Mutations in a minibinder against bacterial single-stranded DNA-binding protein

A phenylalanine on one strand of the target, bacterial single-stranded DNA-binding protein, stands out at this site, where nonpolar side chains of a 65-residue minibinder gather around it. All structures here are models, and every gain, loss or lack of change is a computed estimate rather than a measurement.

Target sequence: MASDNQITIVGNLTDDPELRYTANGAAVANFRVAYSTRIRDAAGNWTDGDTSFFTINCWRSLAENAAETLTRGSRVVVTGRLKQRSWENQEGEKRTVVEIEADDLGPSLKWATASVTKTSRSSSASSGGDWGAAVAAPVGASTDNEETPLDAG

Starting binder sequence: HIYTAPFEYQDGDNYLSATFTADSLEELEKFAELFYKALKQGGFPKSILKQMEKVLEEIRKEMNQ

Co-folded model of the target and the binder:
Amino acid sequence: MASDNQITIVGNLTDDPELRYTANGAAVANFRVAYSTRIRDAAGNWTDGDTSFFTINCWRSLAENAAETLTRGSRVVVTGRLKQRSWENQEGEKRTVVEIEADDLGPSLKWATASVTKTSRSSSASSGGDWGAAVAAPVGASTDNEETPLDAG
Amino acid sequence: HIYTAPFEYQDGDNYLSATFTADSLEELEKFAELFYKALKQGGFPKSILKQMEKVLEEIRKEMNQ
């Protein structure tokens, strides 16, 4: 039914994620993932060449988690969809950008380890959802569809 | 009918994979053009841009059949 454009990228953040909140209180994080090229200069030395990048947006809890987890230089795996954003500036000129809106992401473990802290997830208030109650009563990982083999800490 | 167009690129340890799926060739072209635009905005090398241009050419060729 739904058409889909699925993008998966692996690369390194150029800077810390920029976390902000919209007027309605929704979190959004923005960052870039770089592709670096190495080129040989005239002396035969390897140098960094042009840097290529994708711009990533994350929303809501994913945005807050990404901003807390990732920093400049972090290697990340991102899966998401391409989105074009268009607006008209104050001079009446149309502006467009194309970004990846992340569906999910995580630090790459190819050359790093990570400690994972499970966060509360709520369908309404972040302070007391049903899933949060299940976490507060940690009867193992089977109280919900929580299938992750995450270390608690 | 479902149309798909895959794209893959690896640059050292960095990896990029895109798959476009659509119910029509026109929509497939739209997704491919978005990806091409993203590659241009991101300053990707001409070799990658040309690879994506070939994907676009194949979609457009099929649309004209």

That phenylalanine is target F54, and binder L16, F35, A38, L39 and F44 lie against it. The binder's second strand pairs through backbone hydrogen bonds with target D4, Q6, T8 and V10, while its first helix covers target L82, Q84 and V98. Mutations always refer to the binder, and each round is compared with the working design, the best so far.

Round 1. P6R, in the first strand, is predicted to improve binding. Neither residue keeps a lasting contact with the target, although binder Y15 now rests against target T8. Proline lacks a backbone NH and fits strands poorly, so its removal may steady the binder's sheet. R6 enters the working design.

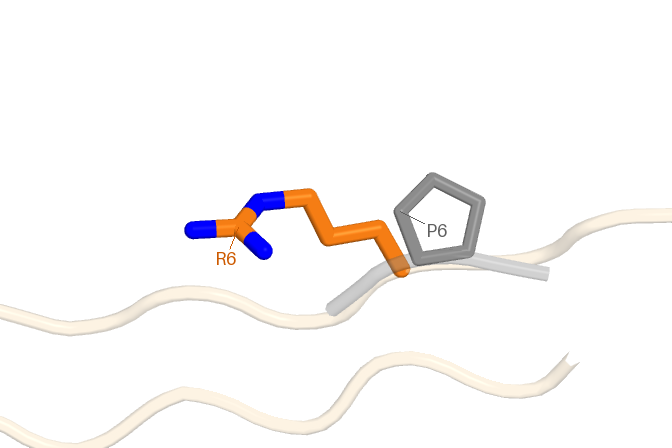
P6R, with the old side chain gray and the new one orange; target residues, blue in these close-ups, are too distant to appear here. Each close-up shows one of several predicted models, with close polar atoms joined by dashes; a bond that most other predictions lack is treated as absent in the text.

Round 2. With F31L, in the first helix, predicted affinity rises. Phenylalanine lies against target S3, D4 and N5, whereas leucine reaches only S3 and D4, and hydrogen bonds from binder D23 and E27 to target S3 disappear. These losses do not explain the gain, though a smaller side chain may fit this polar stretch more easily. L31 is kept.

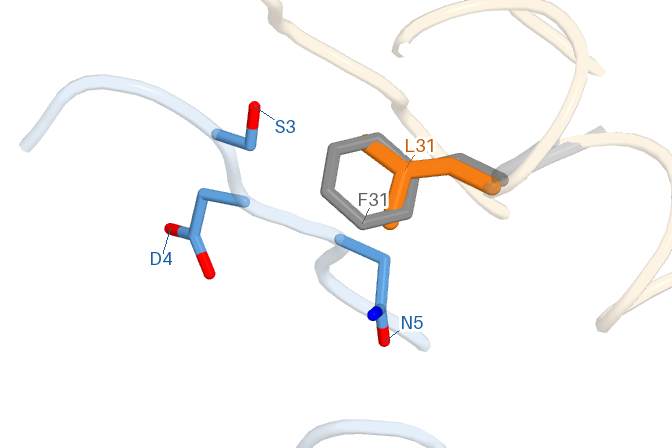
F31L beside target S3, D4 and N5.

Round 3. Together, S17K, P45A and E62L are predicted to impair binding. Position 17, in the second strand, retains its backbone pairing with target T8. Loop residue 45 loses a faint contact with target T37 and S52, and position 62, in the second helix, engages the target in neither form. This round alone cannot assign blame, and all three are set aside.

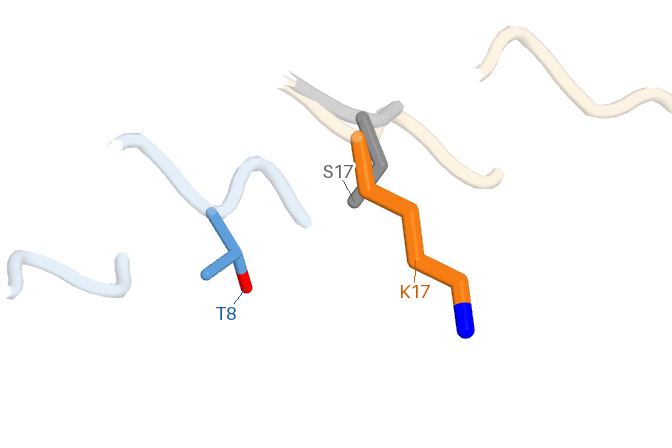
S17K near target T8, with the earlier binder superimposed on the new pose.

Round 4. S17K alone makes the design less likely to bind, by the model. It could therefore account for the previous decline. Serine and lysine make the same backbone hydrogen bonding with target T8, so the contacts leave the cause open. S17 stays for this round.

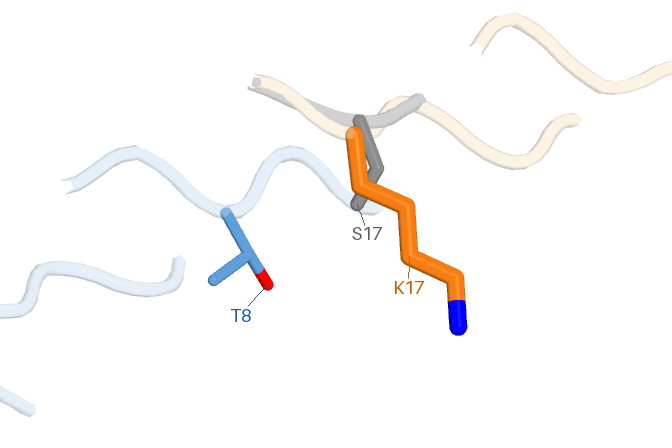
S17K alongside target T8.

Round 5. Predicted binding is reduced by Y15F, in the second strand. Both rings lie on target T8 and V10, and the backbone pairing with V10 persists. Only the hydroxyl is removed; it has no evident hydrogen-bond partner on the target, but may suit a partly solvent-exposed position. Tyrosine is retained.

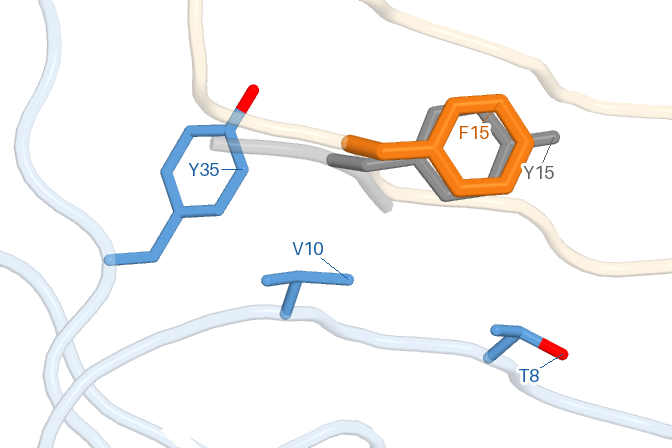
Y15F with target T8, V10 and Y35.

Round 6. L56M, in the second helix, leaves predicted binding essentially unchanged. One nonpolar side chain replaces another, and neither has a stable contact with the target. The working design keeps L56.

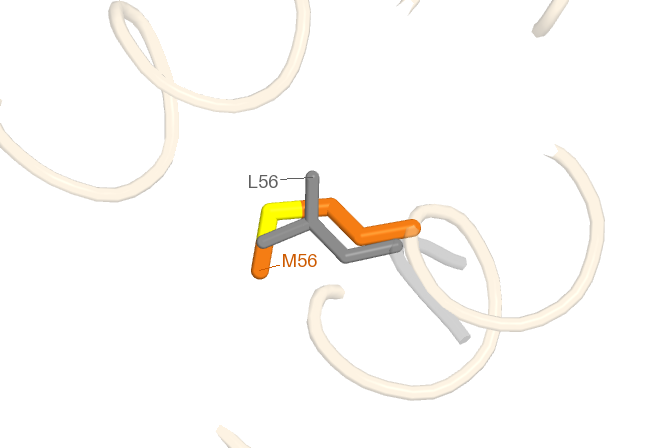
L56M, with no target residue near enough to draw.

Round 7. E62L by itself has little effect on predicted affinity. It removes a negative charge from the second helix, away from the interface, and its neutrality further points to S17K as the liability in round 3. It is not adopted.

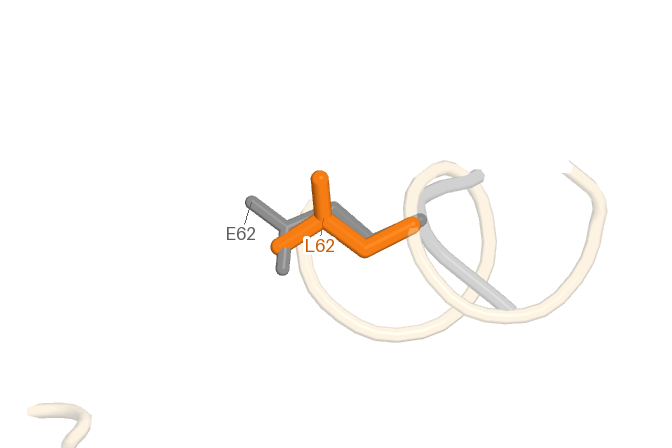
E62L, with no target residue within drawing range.

Round 8. The combination of Y9R, S17K and K37N is predicted to improve binding. In the first strand, arginine only grazes target Y35, on which tyrosine rested. K17 keeps the backbone pairing with target T8. In the first helix, asparagine gives up the lysine's hydrogen bond to target Q84 and its contact with V98. Elsewhere, binder D11 gains a hydrogen bond to target Y35, binder N14 bonds to the backbone of target V10, and binder F35 settles on target F54. This adjustment may outweigh the losses, but no single mutation can be credited. All three are carried forward, including S17K, which was unfavorable alone.

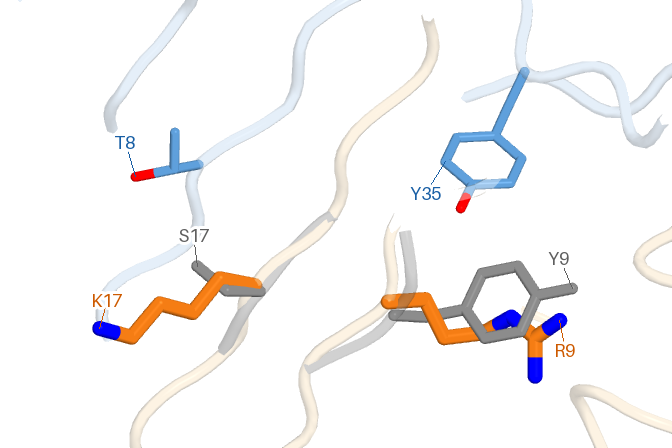
S17K and Y9R with target T8 and Y35.

Round 9. Predicted affinity holds level with L31Q. Leucine now touches only target D4; glutamine lies on target S3 and D4 and hydrogen-bonds to N5, while binder A22 meets target S3. The amide suits these polar neighbors, but its new bond may merely repay the cost of shedding water. L31 remains.

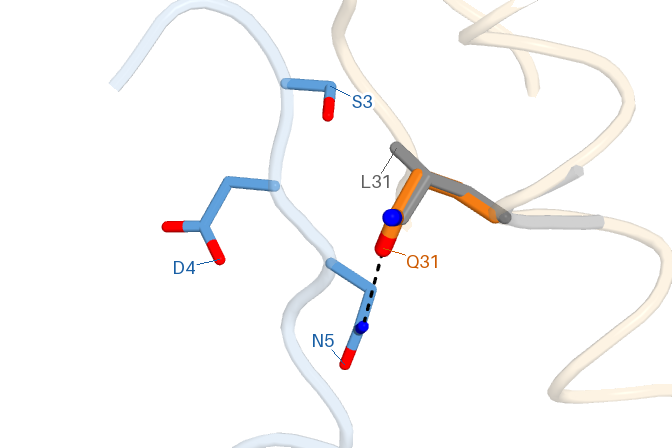
L31Q next to target S3, D4 and N5.

Round 10. When L31D, A38E and Q41N are combined in the first helix, predicted affinity falls. Aspartate trades leucine's contact with target D4 for hydrogen bonds to S3 and N5. Glutamate occupies the alanine's place against target F54 and V98 and extends to L82, which binder L34 no longer touches. The shorter asparagine loses glutamine's contacts with target V97 and V98, including the hydrogen bond to the V98 backbone. A charge in a nonpolar patch and the lost bond are both plausible causes, though neither is isolated. The set is discarded.

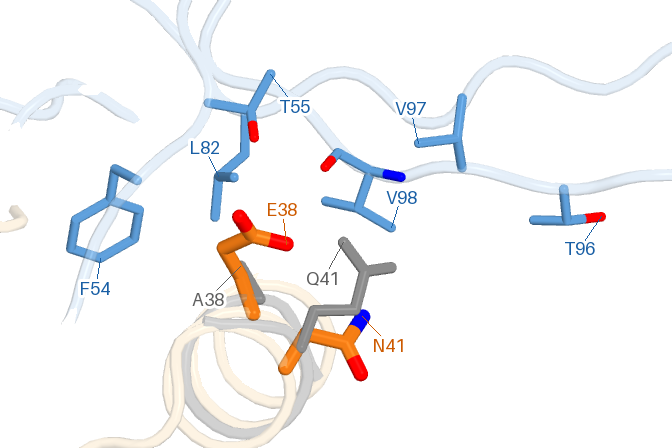
A38E and Q41N among target F54, T55, L82, T96, V97 and V98.

Round 11. G42A, F44Q and P45F, at the end of the first helix and in the following loop, together leave predicted binding about the same. A42 preserves the backbone pairing with target F53 and adds contact with F54. Q44 gives up the ring's hold on target Y35, S52 and F54 and only brushes D50, while F45 lies more fully on target D50 and S52 than proline does. Binder I48 reaches target Y35 and T37, but binder F35 and A38 leave F54, and binder G43 loses its hydrogen bond to target S52. Gains and losses appear to cancel, and none of the mutations is kept.

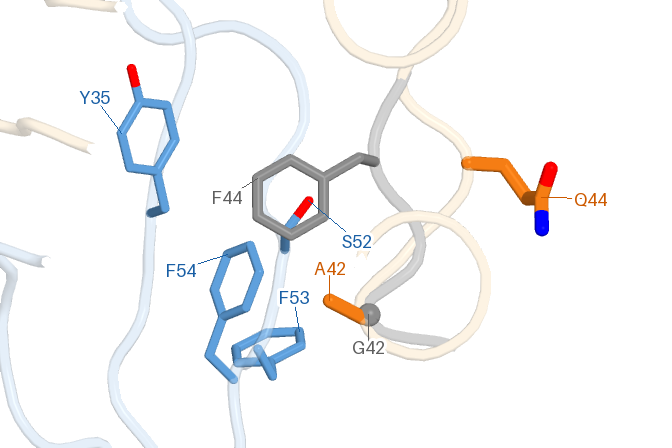
F44Q and G42A with target Y35, S52, F53 and F54.

Round 12. R6E, R9Y and K17S jointly make the design far less likely to bind, by the model. Position 6 still has no lasting target contact, Y9 returns to target Y35, and S17 pairs with target T8 as before. Binder D11 loses its hydrogen bond to target Y35 and its contact with T37, and binder N14 loses its bond to the target V10 backbone. Undoing these bonds from round 8 may contribute, as may replacing three positive side chains with neutral or negative ones. Round 4, however, shows that added positive charge does not always help. R6, R9 and K17 stay.

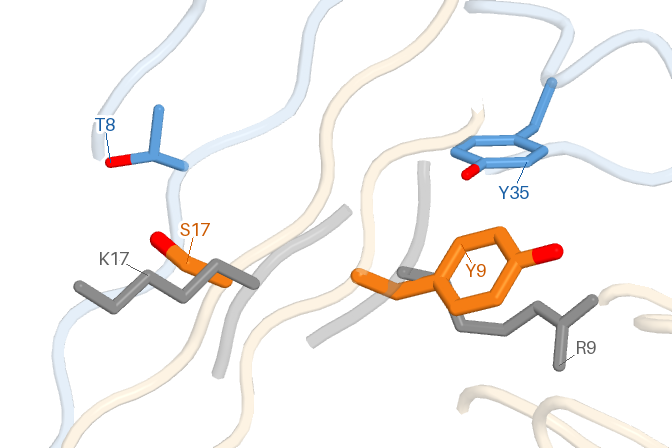
K17S and R9Y near target T8 and Y35.

Round 13. Predicted binding is unchanged by L16T, in the second strand. Threonine keeps leucine's contacts with target I9 and F54 but misses Y35. Binder L34 and F35 lose some nonpolar contacts, while binder N14 bonds to the backbone of target A34 and binder F44 meets target F53. Threonine's preference for strands may offset its smaller surface. L16 is retained.

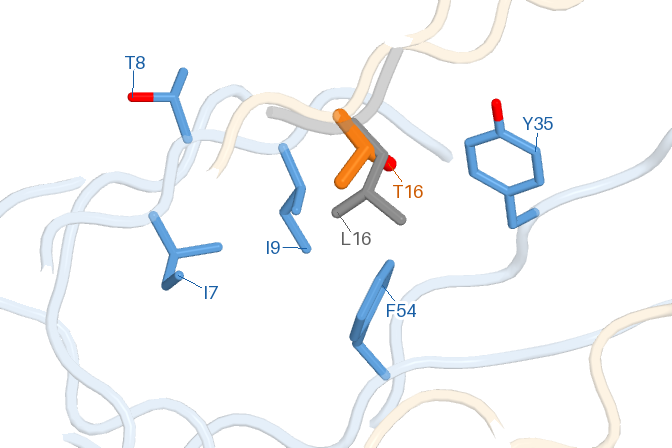
L16T among target I7, T8, I9, Y35 and F54.

Round 14. K17H, N37Q and L56M produce no clear shift in predicted affinity. H17 maintains the backbone pairing with target T8, the longer Q37 just reaches target V98, and M56 stays clear of the target. Binder T21 also meets target M1. These look like peripheral changes, and the working design stands.

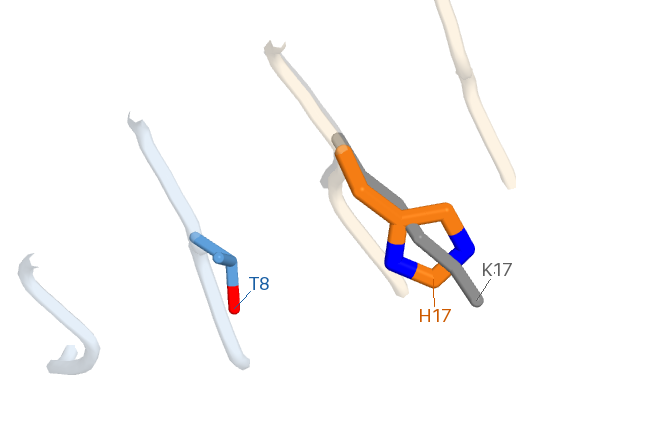
K17H beside target T8.

Round 15. With P45W, the design is about as likely to bind as before, by the model. Proline skims target D50 and S52, whereas tryptophan spreads over target Y35, T37 and D50. Binder R9 gains a backbone hydrogen bond to target Y35, and binder F44 meets target F53. The extra contact brings no evident benefit, perhaps because this rim is largely polar. P45 is kept.

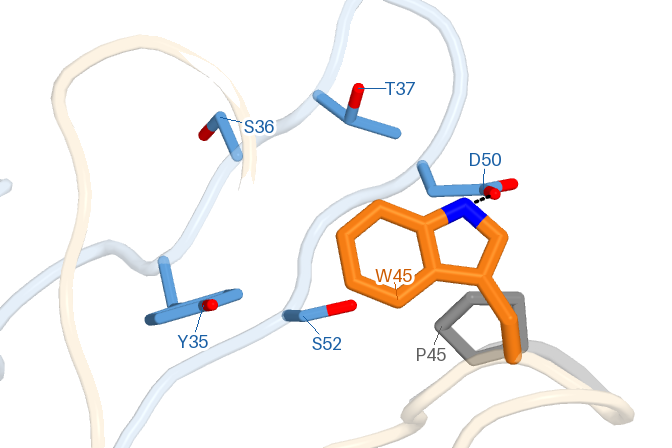
P45W with target Y35, S36, T37, D50 and S52.

Round 16. F35L, in the first helix, is neutral for predicted binding. Leucine still touches target F54 and L82 but falls short of I7. Binder L16 and A18 take up contact with target I7, and binder F20 with target L82, although binder Y15 leaves target T8 and binder L34 leaves target Q84. Neighbors appear to compensate for the smaller nonpolar side chain. F35 stays.

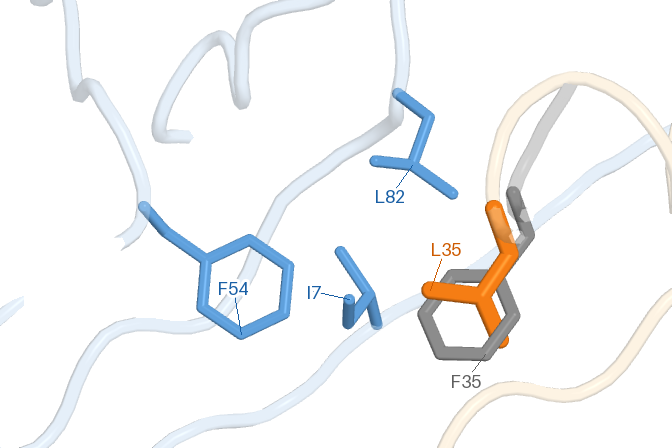
F35L against target I7, F54 and L82.

The best design overall is that of round 8, carrying P6R, Y9R, S17K, F31L and K37N. Its predicted binding is greatly improved over the start, and its interface is modelled with confidence.

Final binder sequence: HIYTARFERQDGDNYLKATFTADSLEELEKLAELFYNALKQGGFPKSILKQMEKVLEEIRKEMNQ

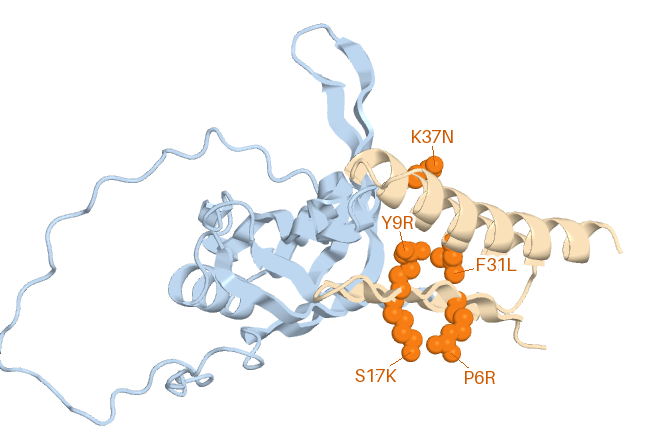
The final complex, with the target pale blue, the binder pale orange and side chains that differ from the start as orange spheres.

For this target, the predictions favor a binder strand whose positions 15, 17, 19 and 21 pair with the backbone of target V10, T8, Q6 and D4, with tyrosine preferred over phenylalanine at 15. Beside it, binder L16, L34, F35, A38, L39 and F44 cover the nonpolar surface formed by target I7, I9, F54, L82 and V98; threonine at 16 or leucine at 35 is tolerated. Polar anchors border this patch: binder D11 bonds to target Y35, Q41 to the target V98 backbone, and G42 and G43 to target F53 and S52. Position 31 does better with leucine than phenylalanine and accepts glutamine.

The predictions also favor arginine over proline at binder position 6, and R9, K17 and N37 as a group, but not K17 introduced alone. They argue against combining acidic residues at 31 and 38 with a shortened side chain at 41, and strongly against stripping the positive charges from 6, 9 and 17 together. Extra bulk at 45 and the substitutions tried in the second helix offer no predicted gain.